# Fitting an antibody to the tail of a MoaD/ThiS family protein

How does an antibody hold a site that ends in glycines? The target, a MoaD/ThiS family protein from Chloroflexota, presents a C-terminal tail whose tip offers only backbone, beside an aliphatic patch and flanking lysines. A binder has to cover the greasy surface while leaving those polar groups satisfied. All structures and binding effects here are computed rather than measured, and may be mistaken.

Target sequence: MRPKVKFILAGLLSKYAQGRREVEIEGGLTVERALEVLGIPSPMVGIVLVNGVQVTKDYFLQGDEVVKLVPLIGGG

Starting antibody Fv: VH: QVQLVQSGAEVKKPGASVKVSCKASGYTFTLSLMNWVRQAPGQGLEWIGWILPLSGETKYNEKFKGRVTMTRDTSISTAYMELSRLRSDDTAVYYCATLPLEEEYPFMYWGQGTLVTVSS VL: DIQMTQSPSSLSASVGDRVTITCKASQNVDIFLAWFQQKPGKAPKALIYSASNLQSGVPSRFSGSGSGTDFTLTISSLQPEDFATYYCQQLYSQTITFGQGTKLEIK

Here is the predicted structure of the unmutated complex.
């Protein structure tokens, strides 16, 4: 079992997590895949910060990272 | 307190370029979209584009693509919009407007506007 | 691009009237719609985000509702300072668009 990754959901992104602003899932996946697991439409996420550093959605999450997801604009 | 202060009014001849600045304070400049919107006399609001200051990524309204360039200097929390090959129908008030992406309710906050007059 | 159509384009009303302004999107924008007020010679001022969330300092007589394609801004009892032009804005697409505006005039 890989360590968990903590996601901080900025802006309206918490609507996809039943209003929670922080969620955790098991590591061992890309950010893009994590968005699928979390039920967050990829287009809704404009900025991905891993431990404070901007990355692309291809970034592979090992576990124990803190990932801040910031919406760019709504989902279109 | 969010504050956007724009550079002063400009008068330009057709064919010239104009560069409007927008100095920001009171929020996280890098994680807020800086939008540029114009309003011709007696007309509605027209979105020109935005820049994300963190990365420098831009999105332009297709109408202005090829004539607009948006930049920023994060060290002084300032965004810029340059419009080239000006025409008389580019006469408008140009607004910067920030969209703080981190906030639960990212209300758009507007600068005071910059009148750009294009006349021969 | 997502087209935003406001109705009416202008209206006249008296102080104390209940006023409704509608905004229709050409495609689904979920709740990602904002409303702005603009007085002559002034920058637009945000009123509502996410269809119904009122900005701090905006009087409670202003309210918003709707989702998907049909949205309404309501002023429950019109005041003299409410005479202005009102705009909706969709924030669903990365290519932001505004409604054409609704000019609210005193009768």
């Amino acid at each position: 079992m890989r360590p968990k990754v903590k996601f901080i959901l900025a802006g309206l992104l918490s609507k996809y997590a039943q209003g929670r602003r922080e969620v955790e899932i098991e590591g061992g996946l890309t950010v893009e895949r994590a968005l699928e697991v979390l039920g967050i439409p990829s287009p809704m996420v404009g900025i991905v910060l891993v431990n404070g550093v901007q990355v692309t959605k291809d970034y592979f999450l090992q576990g124990d990272e803190v990932v801040k997801l910031v919406p760019l604009i709504g989902g279109g | 307190q969010v504050q956007l202060v724009q550079s002063g009014a400009e008068v330009k001849k057709p064919g010239a370029s104009v560069k409007v600045s927008c100095k920001a304070s009171g929020y996280t400049f890098t994680l807020s979209l800086m939008n540029w919107v114009r309003q011709a006399p007696g007309q509605g609001l027209e979105w020109i584009g935005w820049i994300l200051p963190l990365s420098g990524e831009t999105k332009y309204n297709e109408k202005f693509k090829g004539r607009v360039t948006m930049t920023r200097d994060t060290s002084i929390s300032t965004a810029y919009m340059e419009l080239s090959r000006l025409r008389s129908d580019d006469t408008a008030v140009y607004y910067c407007a920030t969209l703080p992406l981190e906030e639960e309710y990212p209300f758009m906050y507007w600068g005071q506007g910059t009148l750009v007059t294009v006349s021969s | 691009d997502i087209q935003m159509t406001q109705s009416p384009s202008s209206l006249s009303a008296s102080v104390g009237d209940r006023v409704t302004i509608t905004c229709k999107a050409s495609q689904n924008v979920d709740i990602f719609l904002a409303w702005f007020q603009q007085k002559p010679g002034k920058a637009p001022k945000a009123l509502i985000y996410s269809a119904s969330n009122l900005q701090s300092g905006v009087p409670s007589r202003f309210s918003g509702s709707g989702s998907g394609t049909d949205f309404t801004l309501t002023i429950s009892s019109l005041q003299p300072e409410d005479f202005a032009t009102y705009y909706c804005q969709q924030l669903y697409s990365q290519t932001i668009t505004f409604g054409q505006g609704t000019k609210l005039e005193i009768k």

H: and L: mark the antibody's heavy and light chains, and unprefixed residues belong to the target. Numbering is sequential along each chain. Every variant is built on the best design so far, the incumbent.

1. L:Q94->W replaces a CDR-L3 glutamine that rests against target L72 and I73. The binder with this mutation is predicted to bind less avidly than the incumbent, so the glutamine stays. No reliable bound arrangement emerges, though the indole may be too bulky for the space beside the tail.

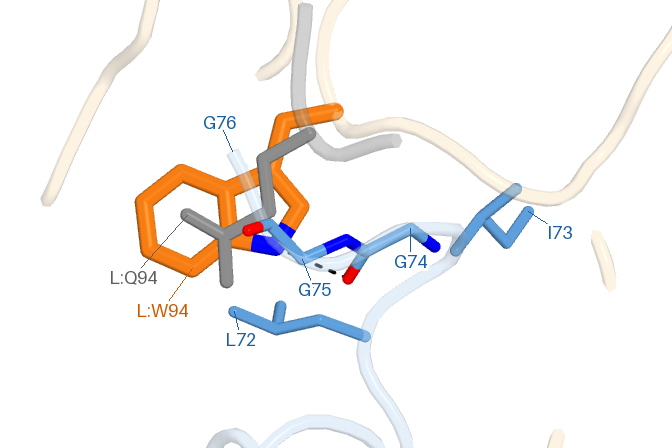
L:Q94->W beside target L72 to G76, with the old side chain gray, the new one orange and target residues blue. Here and below, any dashes link polar atoms that lie close in one sampled model; the text counts only contacts that most of the models share.

2. H:L54->W + H:E102->F + H:E104->W introduces three aromatics. H:L54 contacts target Q54, H:E102 makes a backbone hydrogen bond with G11 and a salt bridge with K68, and H:E104 grazes G11 and L12. Relative to the incumbent, the set greatly weakens the predicted association and is dropped. The new contacts are uncertain. Phenylalanine cannot keep the salt bridge, but either tryptophan could also contribute.

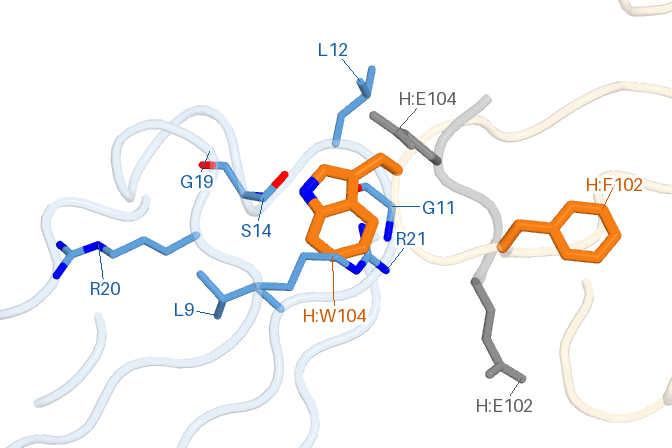
H:E102->F + H:E104->W overlaid on the earlier pose, near target G11, L12 and R21.

3. L:I96->V shortens a side chain lying against target I73. If it is applied, binding is expected to stay about flat, and the incumbent stands. Valine makes no consistent target contact, which suggests that the original one contributes little.

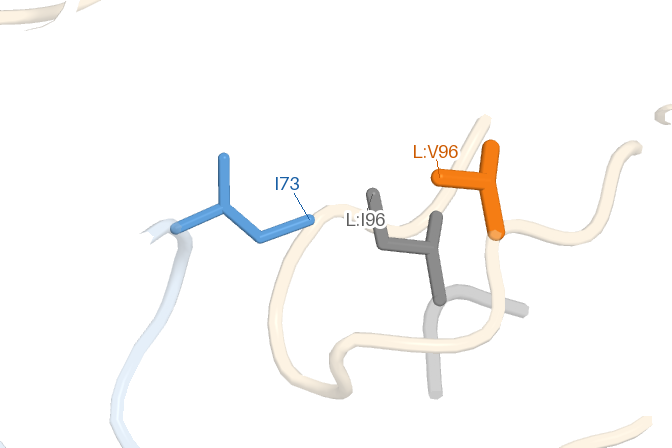
L:I96->V beside target I73.

4. H:L52->G removes a CDR-H2 side chain that leans on target I47. This binder should, by prediction, bind far less avidly than the incumbent, and leucine is retained. The complex cannot be placed with confidence. Glycine plausibly both sacrifices hydrophobic contact and loosens the loop.

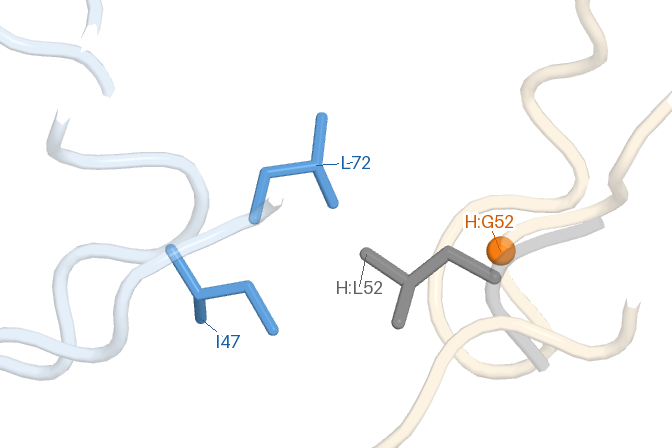
H:L52->G overlaid on the earlier pose, with target I47 and L72.

5. H:L33->Q + H:L54->Q + L:F32->Y adds polar groups. H:L33 touches target L72 and I73, H:L54 touches Q54, and L:F32 touches L12 and G74. Together the mutations strengthen the modelled association, and this variant becomes the incumbent. H:Q33 sits against I73 and hydrogen-bonds to its backbone, while H:Q54 contacts I47 and hydrogen-bonds to target Q54. L:Y32 only brushes K15 and M44. Nearby, H:L52 trades I47 for L72, H:L101 trades L72 for I73, and H:L99 gains I73. Glutamine may suit these spots because its methylenes pack while its amide bonds, although no single mutation can take the credit.

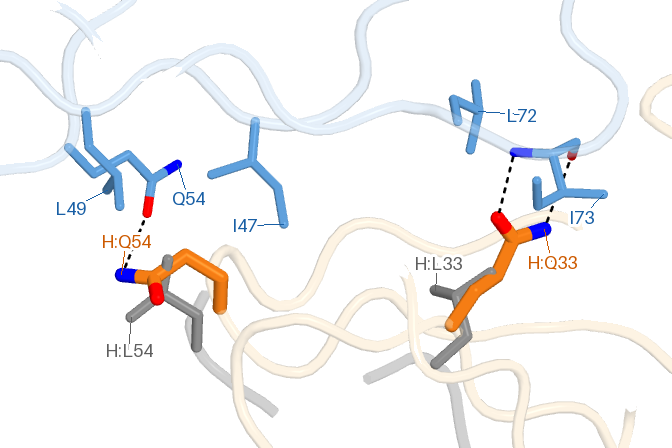
H:L33->Q + H:L54->Q with target I47, Q54, L72 and I73.

6. H:L99->K + L:Y92->F + L:S93->G alters residues around the tail. H:L99 meets target I73, L:Y92 lies against G76 and shares a backbone hydrogen bond with it, and L:S93 skims G74. With these mutations, predicted binding falls sharply, so none is kept. There is no trustworthy pose to inspect, but a charge next to I73 and a more flexible CDR-L3 are both possible costs.

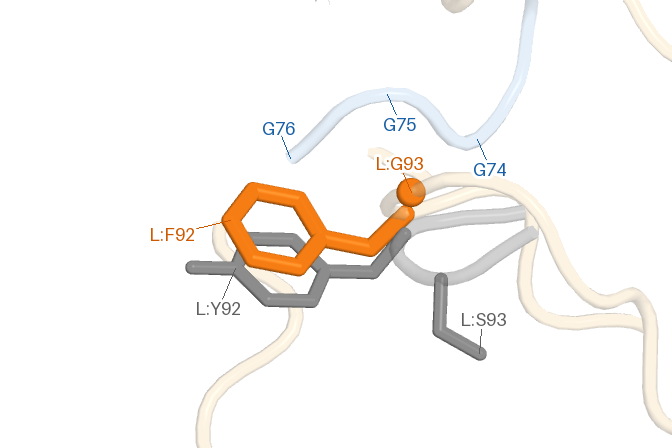
L:Y92->F + L:S93->G overlaid on the earlier pose, with target G74, G75 and G76.

7. L:I31->D puts an acid at a CDR-L1 position that has no persistent target contact. The resulting binder is expected to bind more avidly than the incumbent and replaces it. The aspartate has no steady partner either, so contacts do not explain the gain. Attraction to nearby target K15 is one possibility.

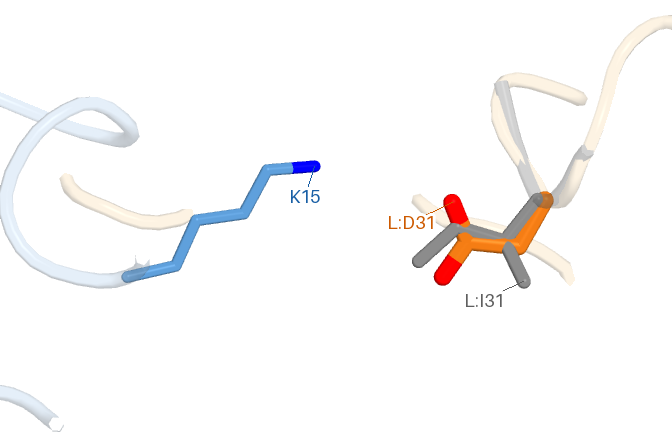
L:I31->D near target K15.

8. H:L99->T + H:E103->D + L:Y92->I changes the leucine against target I73, a glutamate grazing G11 and L12, and the tyrosine holding G76. Relative to the incumbent, the computed association is much weaker, and the variant is discarded. Its binding geometry is unresolved. Threonine may cover I73 poorly, and a beta-branched isoleucine may disturb the backbone bond to G76.

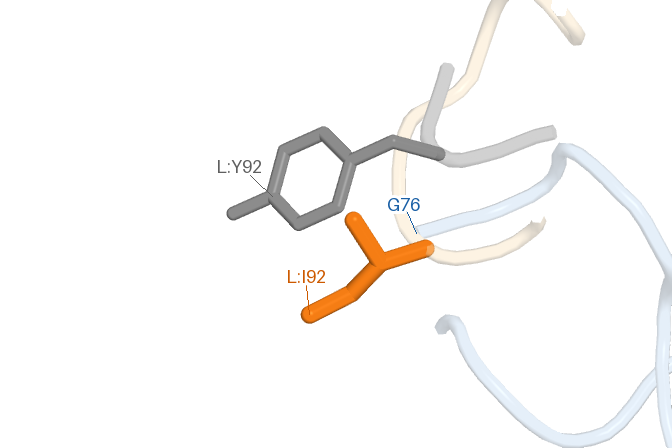
L:Y92->I beside target G76.

9. H:L99->N + L:Y32->N + L:S93->T again replaces the leucine on target I73, along with a tyrosine that now hydrogen-bonds to K15 and the serine skimming G74. If all three are applied, binding is predicted to drop steeply, and the incumbent remains. No dependable pose is found. Asparagine could be too polar for I73 at the first position and too short to reach K15 at the second.

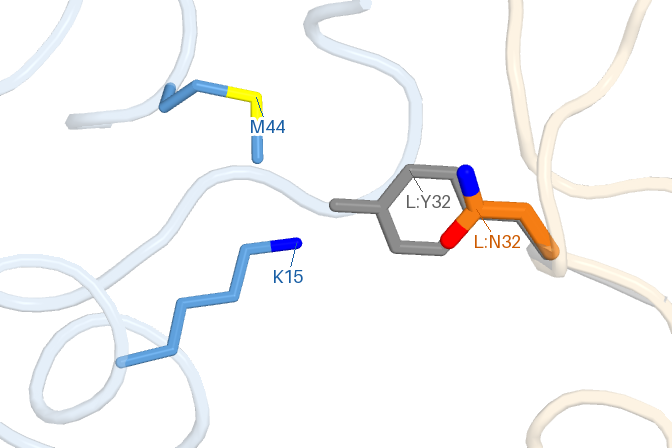
L:Y32->N overlaid on the earlier pose, with target K15 and M44.

10. H:E102->Y changes only the CDR-H3 glutamate that pairs with target K68 and bonds to the G11 backbone. This binder is expected to bind far less avidly than the incumbent and is set aside. Its contacts cannot be assigned, but both variants with an aromatic here fare badly, consistent with a need for the carboxylate or a lack of room for a ring.

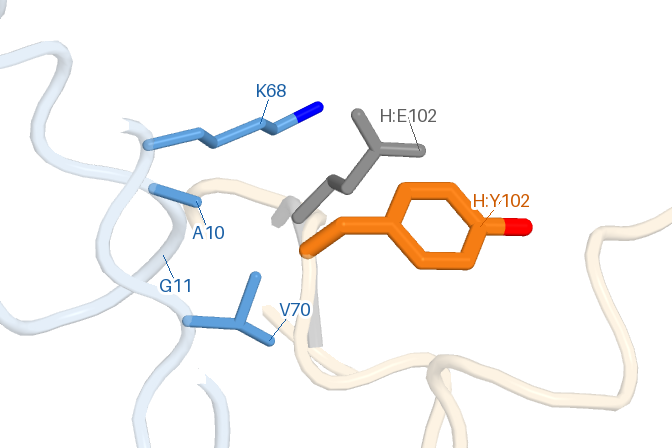
H:E102->Y with target A10, G11, K68 and V70.

11. H:L99->I + L:Q94->N + L:I96->L makes three conservative swaps. In the incumbent, H:L99 contacts target I73, L:Q94 shares a backbone hydrogen bond with G74, and L:I96 has no lasting contact. The trio strengthens the predicted association and is carried forward. H:I99 still presses on I73, while L:N94 lightly touches G74 and L:L96 grazes I73 and G74. These contacts do not clearly account for the gain. Unlike lysine, threonine and asparagine, isoleucine keeps H:99 hydrophobic, and the set may refine the fit around the tail.

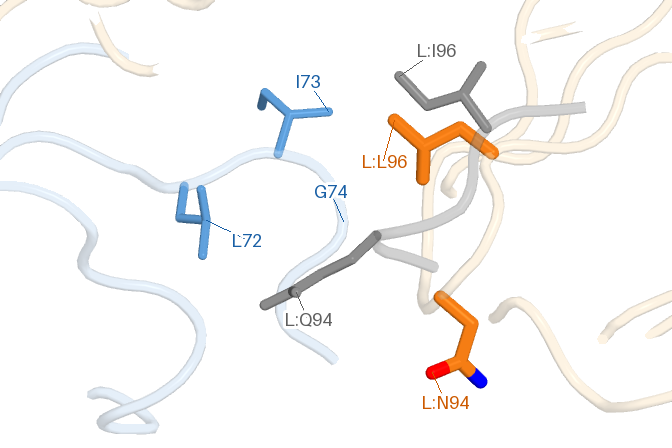
L:Q94->N + L:I96->L with target L72, I73 and G74.

12. H:L31->E replaces a CDR-H1 leucine in glancing contact with target I47, L49, K68 and V70. With this mutation, computed binding goes down sharply, so leucine stays. The glutamate does form a salt bridge with K68. That probably fails to repay the cost of stripping water from a charge amid aliphatic residues, especially as H:E102 already pairs with the same lysine.

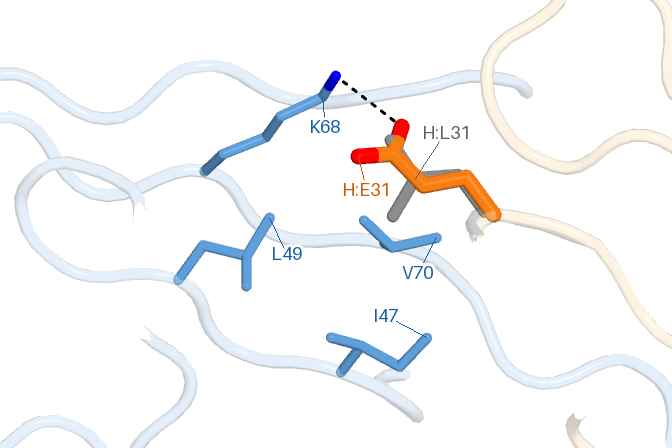
H:L31->E among target I47, L49, K68 and V70.

13. H:L52->H + H:E103->Y + L:Q55->K changes the leucine on target L72, the glutamate grazing G11 and L12, and a glutamine with no regular target contact. The binder is predicted to bind far less avidly than the incumbent and is not adopted. The pose shifts, none of the new side chains finds a steady partner, and H:W50 and H:P106 lose L72 and I73, respectively. As with glycine earlier, removing H:L52 is a plausible cause, though it is not isolated here.

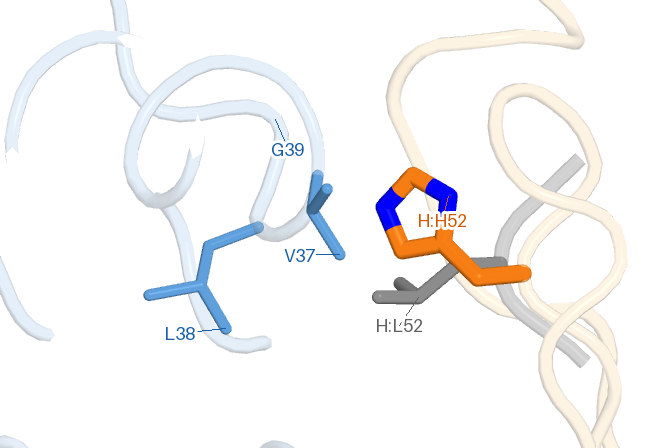
H:L52->H with the earlier binder overlaid on the new pose, near target V37, L38 and G39.

14. H:L101->Y enlarges a CDR-H3 leucine nestled against target V70, P71 and I73. Relative to the incumbent, it greatly weakens the modelled association and is rejected. Tyrosine lands on I47 and L49 in a shifted pose. H:L31 gains target Q54, H:Q33 gains L72 and H:W50 gains G74, but H:Q54 leaves I47, H:E102 loses its K68 salt bridge, and L:Y32 loses its K15 hydrogen bond. The ring seems too large for the leucine's niche, displacing both chains.

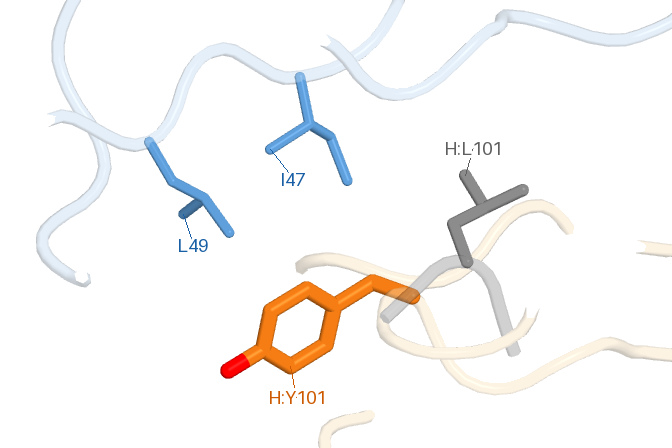
H:L101->Y with the earlier binder overlaid on the new pose, beside target I47 and L49.

15. H:E103->Y, now alone, replaces the glutamate at the edge of target G11 and L12. If it is applied, predicted binding stays roughly level, and the incumbent is kept. Tyrosine just reaches G11, and H:P106 loses its contact with I73. This tolerance suggests that the loss in variant 13 involves H:L52->H or L:Q55->K.

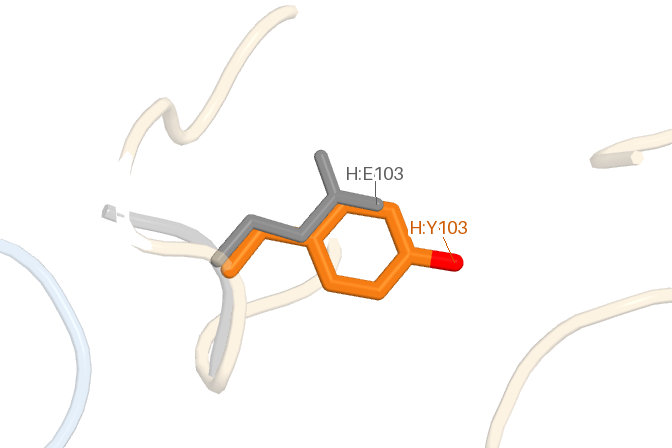
H:E103->Y, with no target residue close enough to be drawn.

The best design is variant 11, which is predicted to bind far better than the start and has a confidently modelled interface. It carries H:L33->Q + H:L54->Q + H:L99->I + L:I31->D + L:F32->Y + L:Q94->N + L:I96->L.

Final sequence: VH: QVQLVQSGAEVKKPGASVKVSCKASGYTFTLSQMNWVRQAPGQGLEWIGWILPQSGETKYNEKFKGRVTMTRDTSISTAYMELSRLRSDDTAVYYCATIPLEEEYPFMYWGQGTLVTVSS VL: DIQMTQSPSSLSASVGDRVTITCKASQNVDDYLAWFQQKPGKAPKALIYSASNLQSGVPSRFSGSGSGTDFTLTISSLQPEDFATYYCQQLYSNTLTFGQGTKLEIK

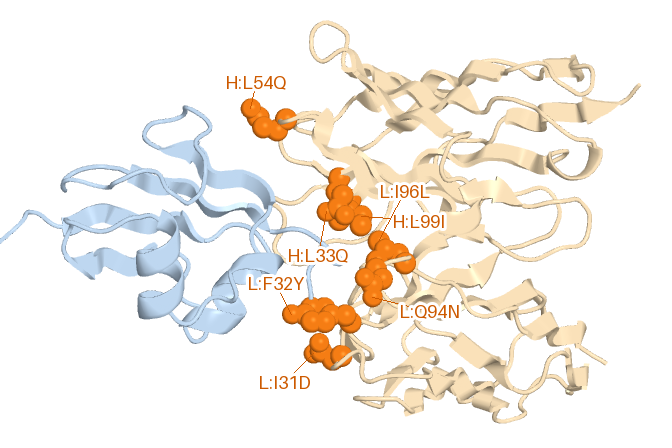
The final complex, with the target pale blue, the binder pale orange and side chains that differ from the start as orange spheres.

The predictions favor a close, largely hydrophobic fit around the base of the tail. H:W50 and H:L52 cover target L72, while H:I99, H:L101, H:P106 and L:L91 surround I73. Aliphatic side chains of leucine's size fare best at H:52, H:99 and H:101, although H:99 is never changed alone. The tail's backbone takes hydrogen bonds, from H:Q33 at I73, L:L91 at G74, and L:Y92 and L:S93 at G76.

Around that core, the models favor well-placed polar partners: glutamine at H:54 for target Q54, glutamate at H:102 for K68, and tyrosine at L:32 and aspartate at L:31 for K15. In the final model, that aspartate forms a salt bridge with the lysine.

They disfavor aromatic rings at H:101, H:102 and L:94, removal of the H:52 side chain, an acid at H:31, and probably polar residues at H:99. A new contact, even a salt bridge, can accompany weaker predicted binding, so it must be weighed against what it replaces.